# Reading antibody mutations against a B5 domain-containing protein

A methionine on a helix lies at the heart of this binding site, with charged residues to one side and a largely nonpolar patch to the other. It belongs to the target, a B5 domain-containing protein from Bacteroidota, and the binder is an antibody Fv with a heavy chain (HC) and a light chain (LC).

Target sequence: MVEVFKTNVNRREHAHMFLTQMHRIYADYKANFDLEDCDRILRVECISGTVNPSTVINLLKKSGFEGEVLTDDVIIPKYRPDQCQHLSSPFAI

Starting design: VH: EVQLVQSGAEVKKPGSSVKVSCKASGGSFSSKAFSWVRQAPGQGLEWMGVIVIVFDYTNYAQKFQGRVTITADESTSTAYMELSSLRSEDTAVYYCARNIEPLGIGGPFDYWGQGTLVTVSS VL: NFMLTQPHSVSESPGKTVTISCTRSSGKIGYFSVQWYQQRPGSAPTTVIYDDSNRPSGVPDRFSGSIDSSSNSASLTISGLKTEDEADYYCQSLDDRTGNGVFGGGTKLTVL

Predicted structure:
């Protein structure tokens, strides 16, 4: 299941480093950013289970950013983490 | 108001090590990242590495991998850079620089230390 | 790896405008933010442009930054040139493969 977050991450450098830290700490998590979206979208999938949204939000806060889960009425397409159009980290896997 | 104050100049022999300190004052320390940049005489700026303090994460330029160690002491608000196996080519001014945001790498930097001259001579 | 290539030196008269280029050898310029640093003789560098075009507090608005995708370059433009602008200028951007903050070779600006 993919969880989708709106964030205030606005630099590709910060997105890259955030994904690096997420993958160091949570090896089962795959994620990417869509920084061209007005909500600076973060998509997270857990390959071994479900994503804990509080874990992702707390990691964003620890990194100096803010995030919240998008509303329940959002249709969330799956993303491949190896697609680098929006600074997907090479460390995603 | 924020200041980065580095340790004094050092003269070292080839094969030895140097540890340069960078004490931050006037602002938060643990929520920041600190980079080290050097400048050989008459030459440009060269990025050496970064520490992201909140994650205890370091990343080093390949050129220095295995010789450089970047650390931080939160209790004294001090970042350190240690360079081992010194050679004459390591003669340079060494700067610390604070990243504006905790996950920054290579910049932008909002504050720079005054620089520390390290001279490696036989 | 990529390089950021700057002219070795530029010169111009007081009151005029100068542009310093920074050309990226591989990958798209501006995909990662470009920073510009000023270093006066004997001093530590200071940031004059970050995130391609933003000025830190205290940097005069006669300093501006821009990206030109067609030439794969960034530019620092200094208008109303003053003798105090005489310095070395460095561009910088991220190499995302290594996580390194790569610097350009630097440009010596002389104000005649």
């Amino acid at each position: 299941m993919v969880e989708v977050f709106k964030t205030n991450v606005n630099r590709r450098e910060h997105a890259h480093m955030f994904l690096t830290q997420m993958h160091r700490i949570y090896a089962d998590y795959k994620a990417n950013f869509d920084l061209e979206d007005c909500d600076r979208i973060l998509r997270v999938e857990c390959i071994s289970g479900t994503v804990n949204p509080s874990t992702v939000i707390n990691l964003l806060k620890k990194s100096g950013f803010e995030g919240e889960v998008l509303t329940d009425d959002v249709i969330i397409p799956k993303y491949r983490p190896d697609q680098c159009q929006h600074l997907s980290s090479p460390f995603a896997i | 108001e924020v200041q980065l104050v580095q340790s004094g100049a050092e003269v070292k022999k080839p094969g030895s090590s140097v540890k340069v300190s960078c004490k931050a004052s006037g602002g938060s320390f643990s929520s920041k990242a600190f980079s080290w940049v050097r400048q050989a005489p008459g030459q440009g700026l060269e990025w050496m590495g970064v520490i992201v303090i909140v994650f205890d994460y370091t990343n080093y330029a390949q050129k220095f991998q295995g010789r450089v160690t970047i650390t931080a002491d939160e209790s004294t608000s001090t970042a350190y850079m240690e360079l081992s196996s010194l050679r004459s080519e390591d003669t340079a001014v060494y700067y610390c620089a604070r990243n504006i945001e905790p996950l920054g790498i290579g910049g932008p930097f909002d504050y720079w230390g005054q620089g520390t001259l390290v001279t490696v001579s036989s | 790896n990529f390089m950021l290539t700057q002219p070795h030196s530029v010169s111009e008269s007081p009151g005029k405008t100068v542009t310093i280029s920074c050309t990226r050898s591989s990958g798209k310029i501006g995909y990662f933010s470009v920073q510009w640093y000023q270093q006066r003789p004997g001093s530590a560098p200071t940031t004059v442009i970050y995130d391609d075009s933003n000025r830190p507090s205290g940097v005069p608005d006669r300093f501006s930054g821009s990206i030109d995708s067609s030439s794969n370059s960034a530019s620092l433009t200094i208008s109303g040139l003053k003798t105090e602008d005489e310095a070395d200028y460095y561009c910088q951007s991220l190499d995302d493969r290594t996580g390194n903050g790569v610097f350009g070779g630097g440009t010596k600006l002389t104000v005649l």

Every structure and outcome here reflects a computed view of the interface, not a laboratory measurement. Residues are numbered sequentially along each chain, not by an antibody scheme.

At the start, HC Tyr57, Leu103 and Ile105 gather around target Met17, while HC Phe55 rests among target Gln21, Ile25, Leu59, Lys62 and Ser63. The LC loops face target Arg11, Arg12, Glu13 and His16. Each mutant is made from the running best and compared with it, beginning with the starting design.

## 1. LC F32N

If LC F32N is made, the binder is predicted to bind the target worse. LC Phe32, in CDR-L1, lies against target Arg12 and Glu13, and the mutant has no reliable pose. A small, polar asparagine probably cannot cover the carbon stems of those side chains as a ring does. The starting design is kept.

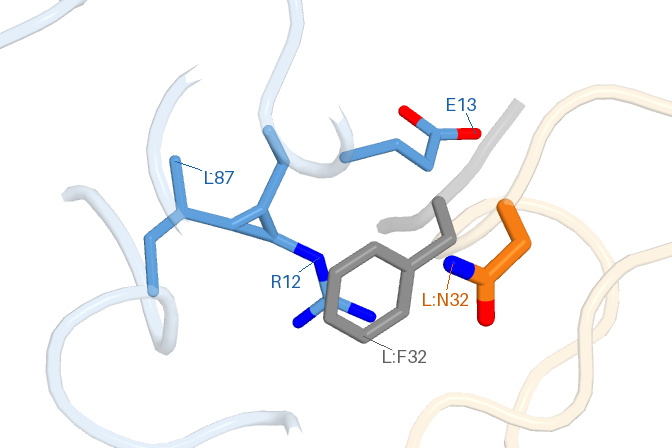
LC F32N near target Arg12 and Glu13, with the old side chain in gray, the new one in orange and target residues in blue. Here and below, any dashes link polar atoms that lie close in one sampled model; the text goes by what most predictions agree on, which may be fewer bonds.

## 2. LC L94K

In mutant LC L94K, predicted target binding is greatly diminished. LC Leu94, in CDR-L3, touches target Glu13, so lysine might seem to offer a salt bridge. Yet no dependable complex emerges to show one. The position may be too enclosed to repay the cost of stripping water from a charge, and the mutation is dropped.

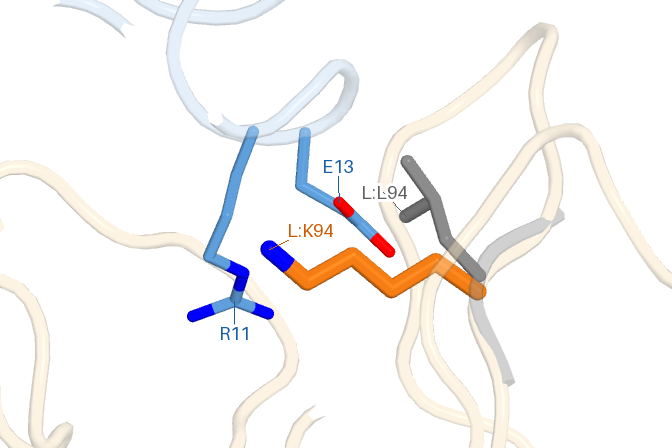
LC L94K laid onto the earlier design's pose, with target Arg11 and Glu13.

## 3. HC P102A/LC Y31N

Binding-wise, the HC P102A/LC Y31N mutant is modelled as impaired. HC Pro102, in CDR-H3, only grazes target Ser63. LC Tyr31, in CDR-L1, leans on target Arg12 and shares a backbone hydrogen bond with it. The mutant's own contacts are uncertain. Losing a ring beside arginine could be costly, as could loosening CDR-H3, but the pairing hides which matters. Neither mutation is kept.

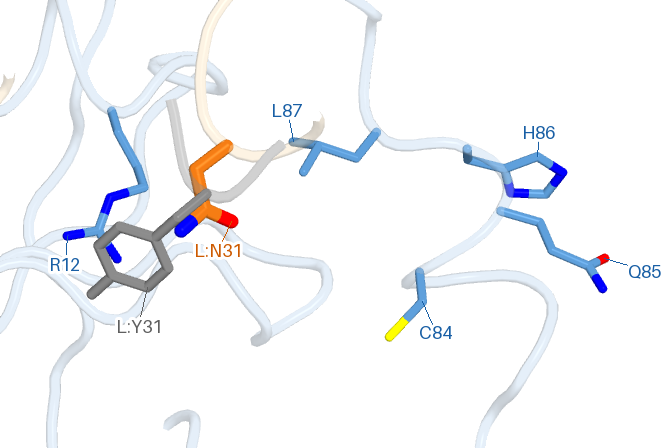
LC Y31N with target Arg12 and the stretch from Cys84 to Leu87.

## 4. LC S33L

Within the binder, the LC S33L change sharply decreases computed affinity for the target. LC Ser33, in CDR-L1, is joined to target Glu13 by a backbone hydrogen bond, and with leucine the binder cannot be placed with confidence. Such a bond requires a close approach, which a bulky, branched side chain may obstruct. Serine stays.

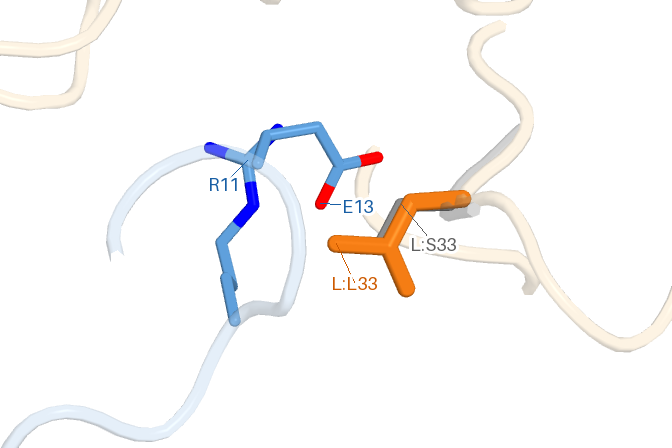
LC S33L superimposed on the earlier design's pose, beside target Arg11 and Glu13.

## 5. HC L103R

The HC L103R mutant's affinity is predicted to sink far below the running best. HC Leu103 reaches from CDR-H3 to target Met17, Phe18 and Ser63, a mostly nonpolar surface well matched to leucine. Arginine yields no trustworthy pose, plausibly because its charge finds no acidic partner among these residues. Leucine is retained.

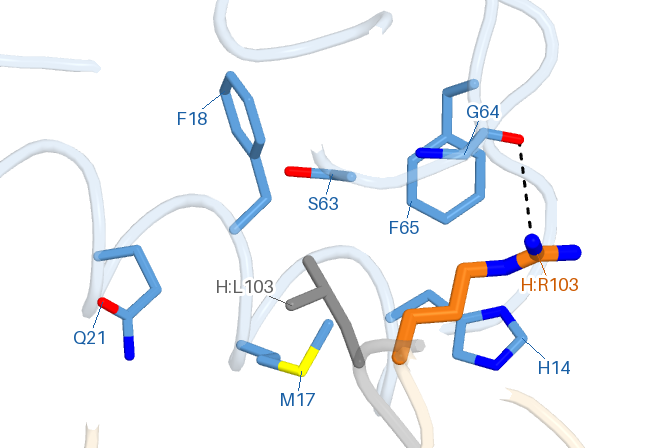
HC L103R among target His14, Met17, Phe18, Ser63 and Phe65.

## 6. HC G107E/LC F32V

If HC G107E and LC F32V are made together, the binder is expected to bind worse. HC Gly107, in CDR-H3, has a backbone hydrogen bond with target Arg11, while LC Phe32 covers target Arg12 and Glu13. The mutant's arrangement is unresolved, so nothing shows the glutamate pairing with the arginine. The loop may need glycine's flexibility, valine may be too short to replace a ring, or both. The pair is set aside.

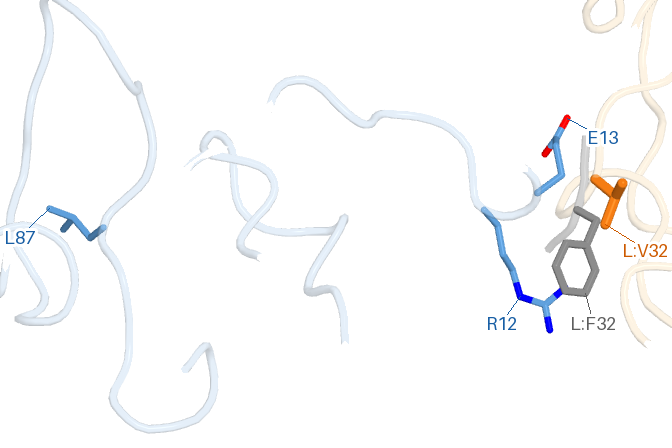
LC F32V next to target Arg12, Glu13 and Leu87.

## 7. HC L103K

In mutant HC L103K, modelled target binding is severely diminished. Leucine's contacts with target Met17, Phe18 and Ser63 again give way to an uncertain complex. Lysine has a long hydrocarbon stem, but like arginine it ends in a positive charge. Together, the two mutants suggest that this patch tolerates such a charge poorly. The starting design remains the running best.

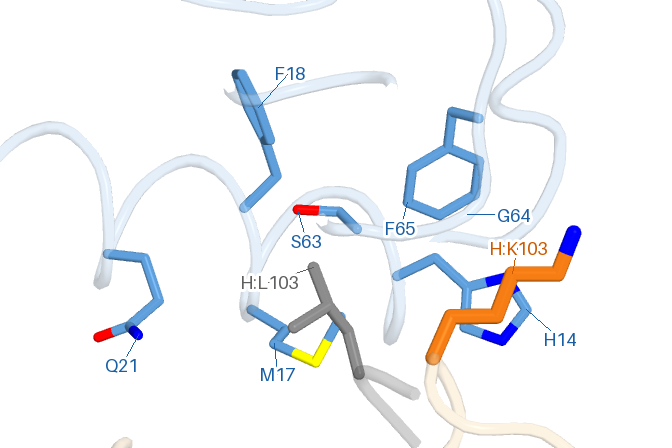
HC L103K surrounded by target His14, Met17, Phe18, Ser63 and Phe65.

## 8. LC L94Y

Binding-wise, the LC L94Y mutant is predicted to be improved. Tyrosine keeps leucine's contact with target Glu13 and extends to target His16, touching it and forming a hydrogen bond. Elsewhere, HC Glu101 loses its hydrogen bond to target His14. Unlike lysine, tyrosine supplies reach and a polar tip without a charge, which may explain their different outcomes. This mutant becomes the running best.

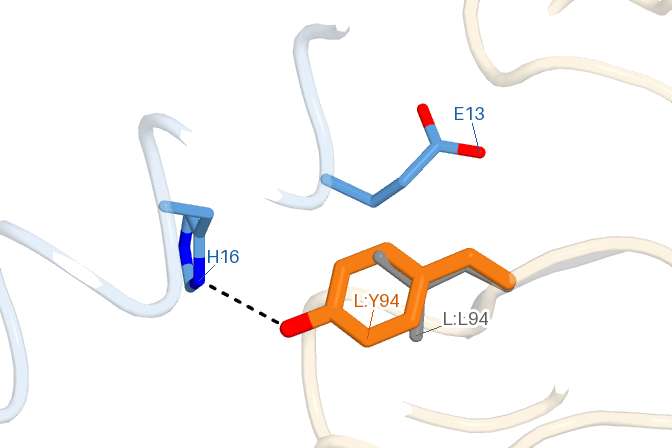
LC L94Y with target Glu13 and His16.

## 9. HC P108F

Within the binder, the HC P108F change decreases predicted affinity for the target. Neither proline nor phenylalanine makes lasting contact with the target from this CDR-H3 position, so the contacts do not explain the result. A large ring might disturb the loop indirectly. The mutation is not carried forward.

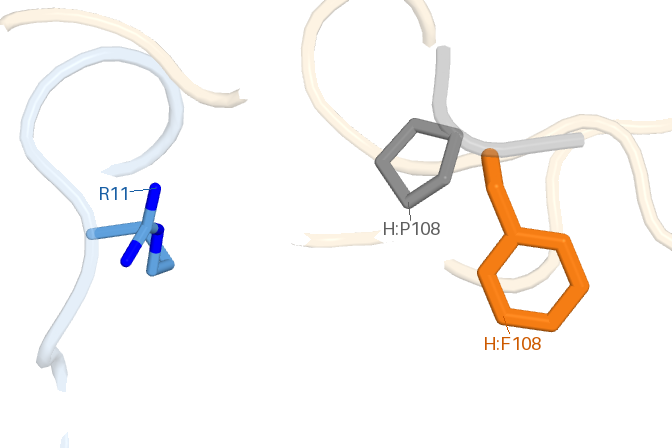
HC P108F shown with target Arg11.

## 10. LC Y31R/F32N

The LC Y31R/F32N mutant's computed affinity falls far below the running best. Both CDR-L1 rings that lie against target Arg12 are removed, including the one that also meets target Glu13, and no convincing pose remains. The new arginine could be repelled by target Arg12. However, LC F32N was unfavorable alone in the starting design, so LC Y31R cannot take all the blame. Both are discarded.

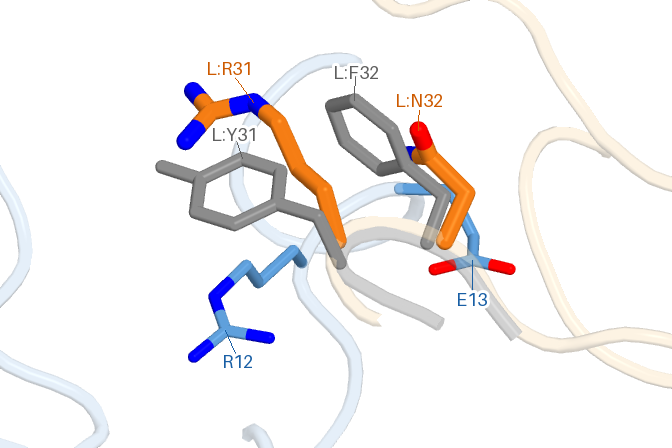
LC Y31R/F32N laid onto the earlier design's pose, with target Arg12 and Glu13.

## 11. LC F32R

If LC F32R is made, the binder is predicted to bind far worse. Phenylalanine spans target Arg12 and Glu13, whereas the mutant's placement is unclear. An arginine could attract the glutamate, but it would also sit beside a like charge. Read alongside asparagine and valine, it suggests that a neutral ring suits this mixed pair better. The running best is unchanged.

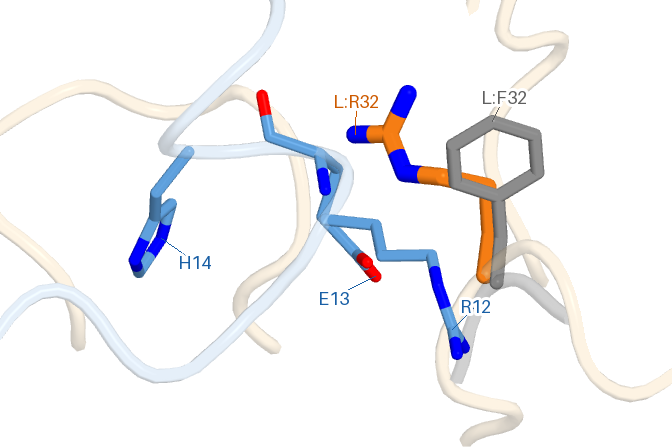
LC F32R superimposed on the earlier design's pose, near target Arg12, Glu13 and His14.

## 12. HC V54I/LC Y94T

In mutant HC V54I/LC Y94T, expected target binding is greatly diminished. HC Val54, in CDR-H2, rests against target Lys62, and LC Tyr94 touches target Glu13 and His16, hydrogen bonding to the latter. The new contacts cannot be assigned reliably. Threonine is probably too short to stand in for tyrosine, though isoleucine's extra carbon is not tested alone and could also contribute. Neither mutation is adopted.

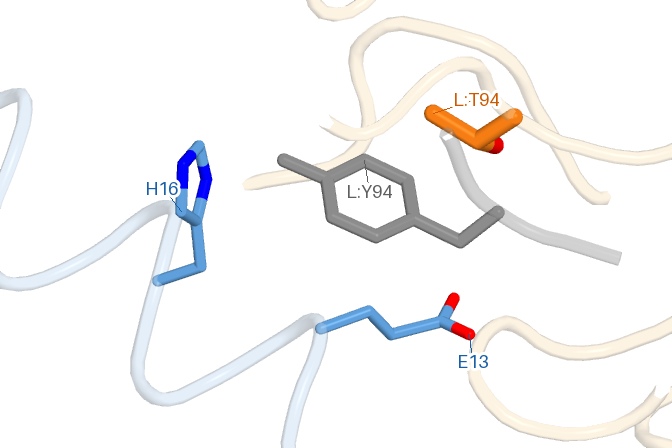
LC Y94T beside target Glu13 and His16.

## 13. HC Y57D

Binding-wise, the HC Y57D mutant is modelled as heavily impaired. HC Tyr57, in CDR-H2, lies along target Met17, Gln21 and Arg24, which occupy successive helical turns. With aspartate, no well-defined complex appears. A short carboxylate probably cannot replace that broad contact, even with an arginine nearby to attract it. Tyrosine stays.

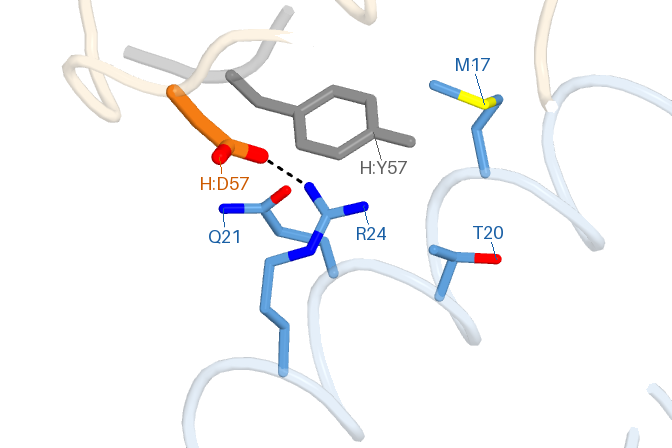
HC Y57D with target Met17, Thr20, Gln21 and Arg24.

## 14. LC F32Y/G99L

Within the binder, the LC F32Y/G99L change increases predicted affinity for the target. LC Tyr32 preserves the ring's contacts with target Arg12 and Glu13 while adding a hydroxyl. In CDR-L3, LC Gly99 has no persistent target contact, whereas leucine brushes target His16, Met17 and Thr20. Either the hydroxyl or the added nonpolar surface could help, and their effects are not separated. Both enter the running best alongside LC L94Y.

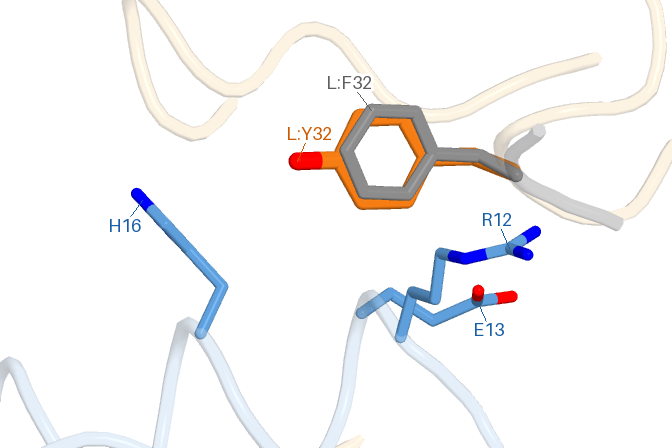
LC F32Y near target Arg12, Glu13 and His16.

## 15. HC P108A

The HC P108A mutant's affinity is expected to rise above the running best. HC Pro108 now just skims target Arg11, and alanine has no stable target contact. Nearby, HC Leu103 gains contact with target His14, while HC Ile105 gains contact with target Glu13 and a backbone hydrogen bond to target His14.

In exchange, hydrogen bonds from LC Tyr31 to target Arg12 and from LC Ser33 to target Arg11 disappear, as does the contact of LC Tyr94 with target Glu13. A small residue free of proline's constraint may let CDR-H3 settle in a way that bulky phenylalanine does not. The mutation is kept.

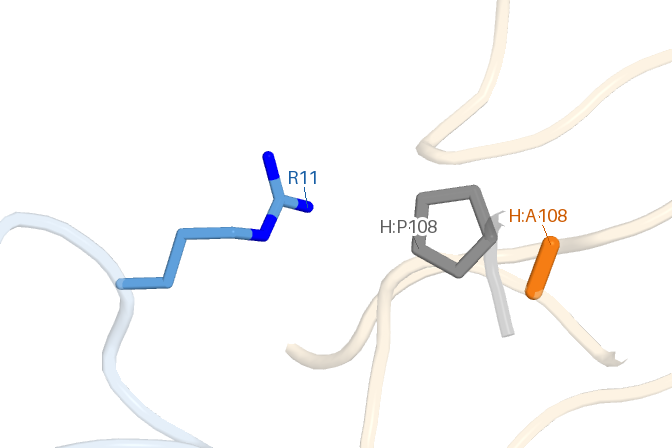
HC P108A shown with target Arg11.

## What this target wants from a binder

The overall best design carries HC P108A and LC F32Y/L94Y/G99L, and its predicted binding is far better than that of the start.

Final design: VH: EVQLVQSGAEVKKPGSSVKVSCKASGGSFSSKAFSWVRQAPGQGLEWMGVIVIVFDYTNYAQKFQGRVTITADESTSTAYMELSSLRSEDTAVYYCARNIEPLGIGGAFDYWGQGTLVTVSS VL: NFMLTQPHSVSESPGKTVTISCTRSSGKIGYYSVQWYQQRPGSAPTTVIYDDSNRPSGVPDRFSGSIDSSSNSASLTISGLKTEDEADYYCQSYDDRTLNGVFGGGTKLTVL

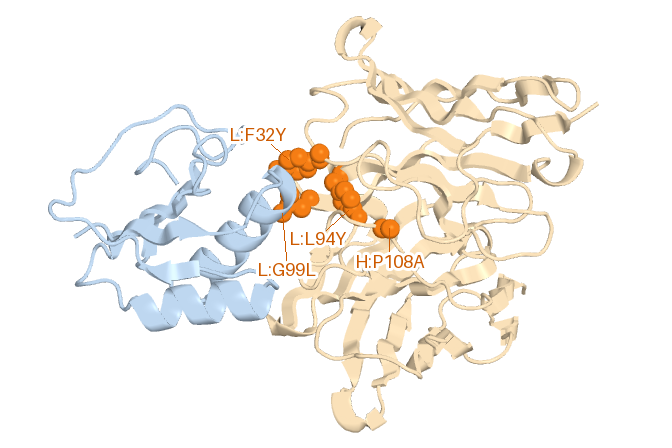
The whole final complex, with the target in pale blue, the binder in pale orange and side chains that differ from the start as orange spheres.

On the HC side, the predictions favor nonpolar and aromatic side chains around target Met17. HC Leu103 covers the patch that includes target Phe18 and Phe65, and HC Tyr57 follows the helix. HC Val54, Phe55 and Ile105 also carry the interface, though none is varied alone. Behind these contacts, alanine is preferred to proline or phenylalanine at HC position 108.

On the LC side, they favor rings at positions 31 and 32 against target Arg12, and a small serine at 33 hydrogen bonding to target Glu13. In the confidently modelled final complex, LC Tyr32 also hydrogen bonds to target His16, and LC Leu99 lies against target His16 and Met17. Tyrosine is the preferred residue tried at LC position 94, although its direct contacts do not persist in that complex.

The predictions argue against trading the contacting rings for short side chains, adding bulk at LC 33 or HC 108, and placing positive charge at HC 103, LC 32 or LC 94. Even beside this target's charged residues, they favor neutral, well-fitting side chains over the charged replacements tried.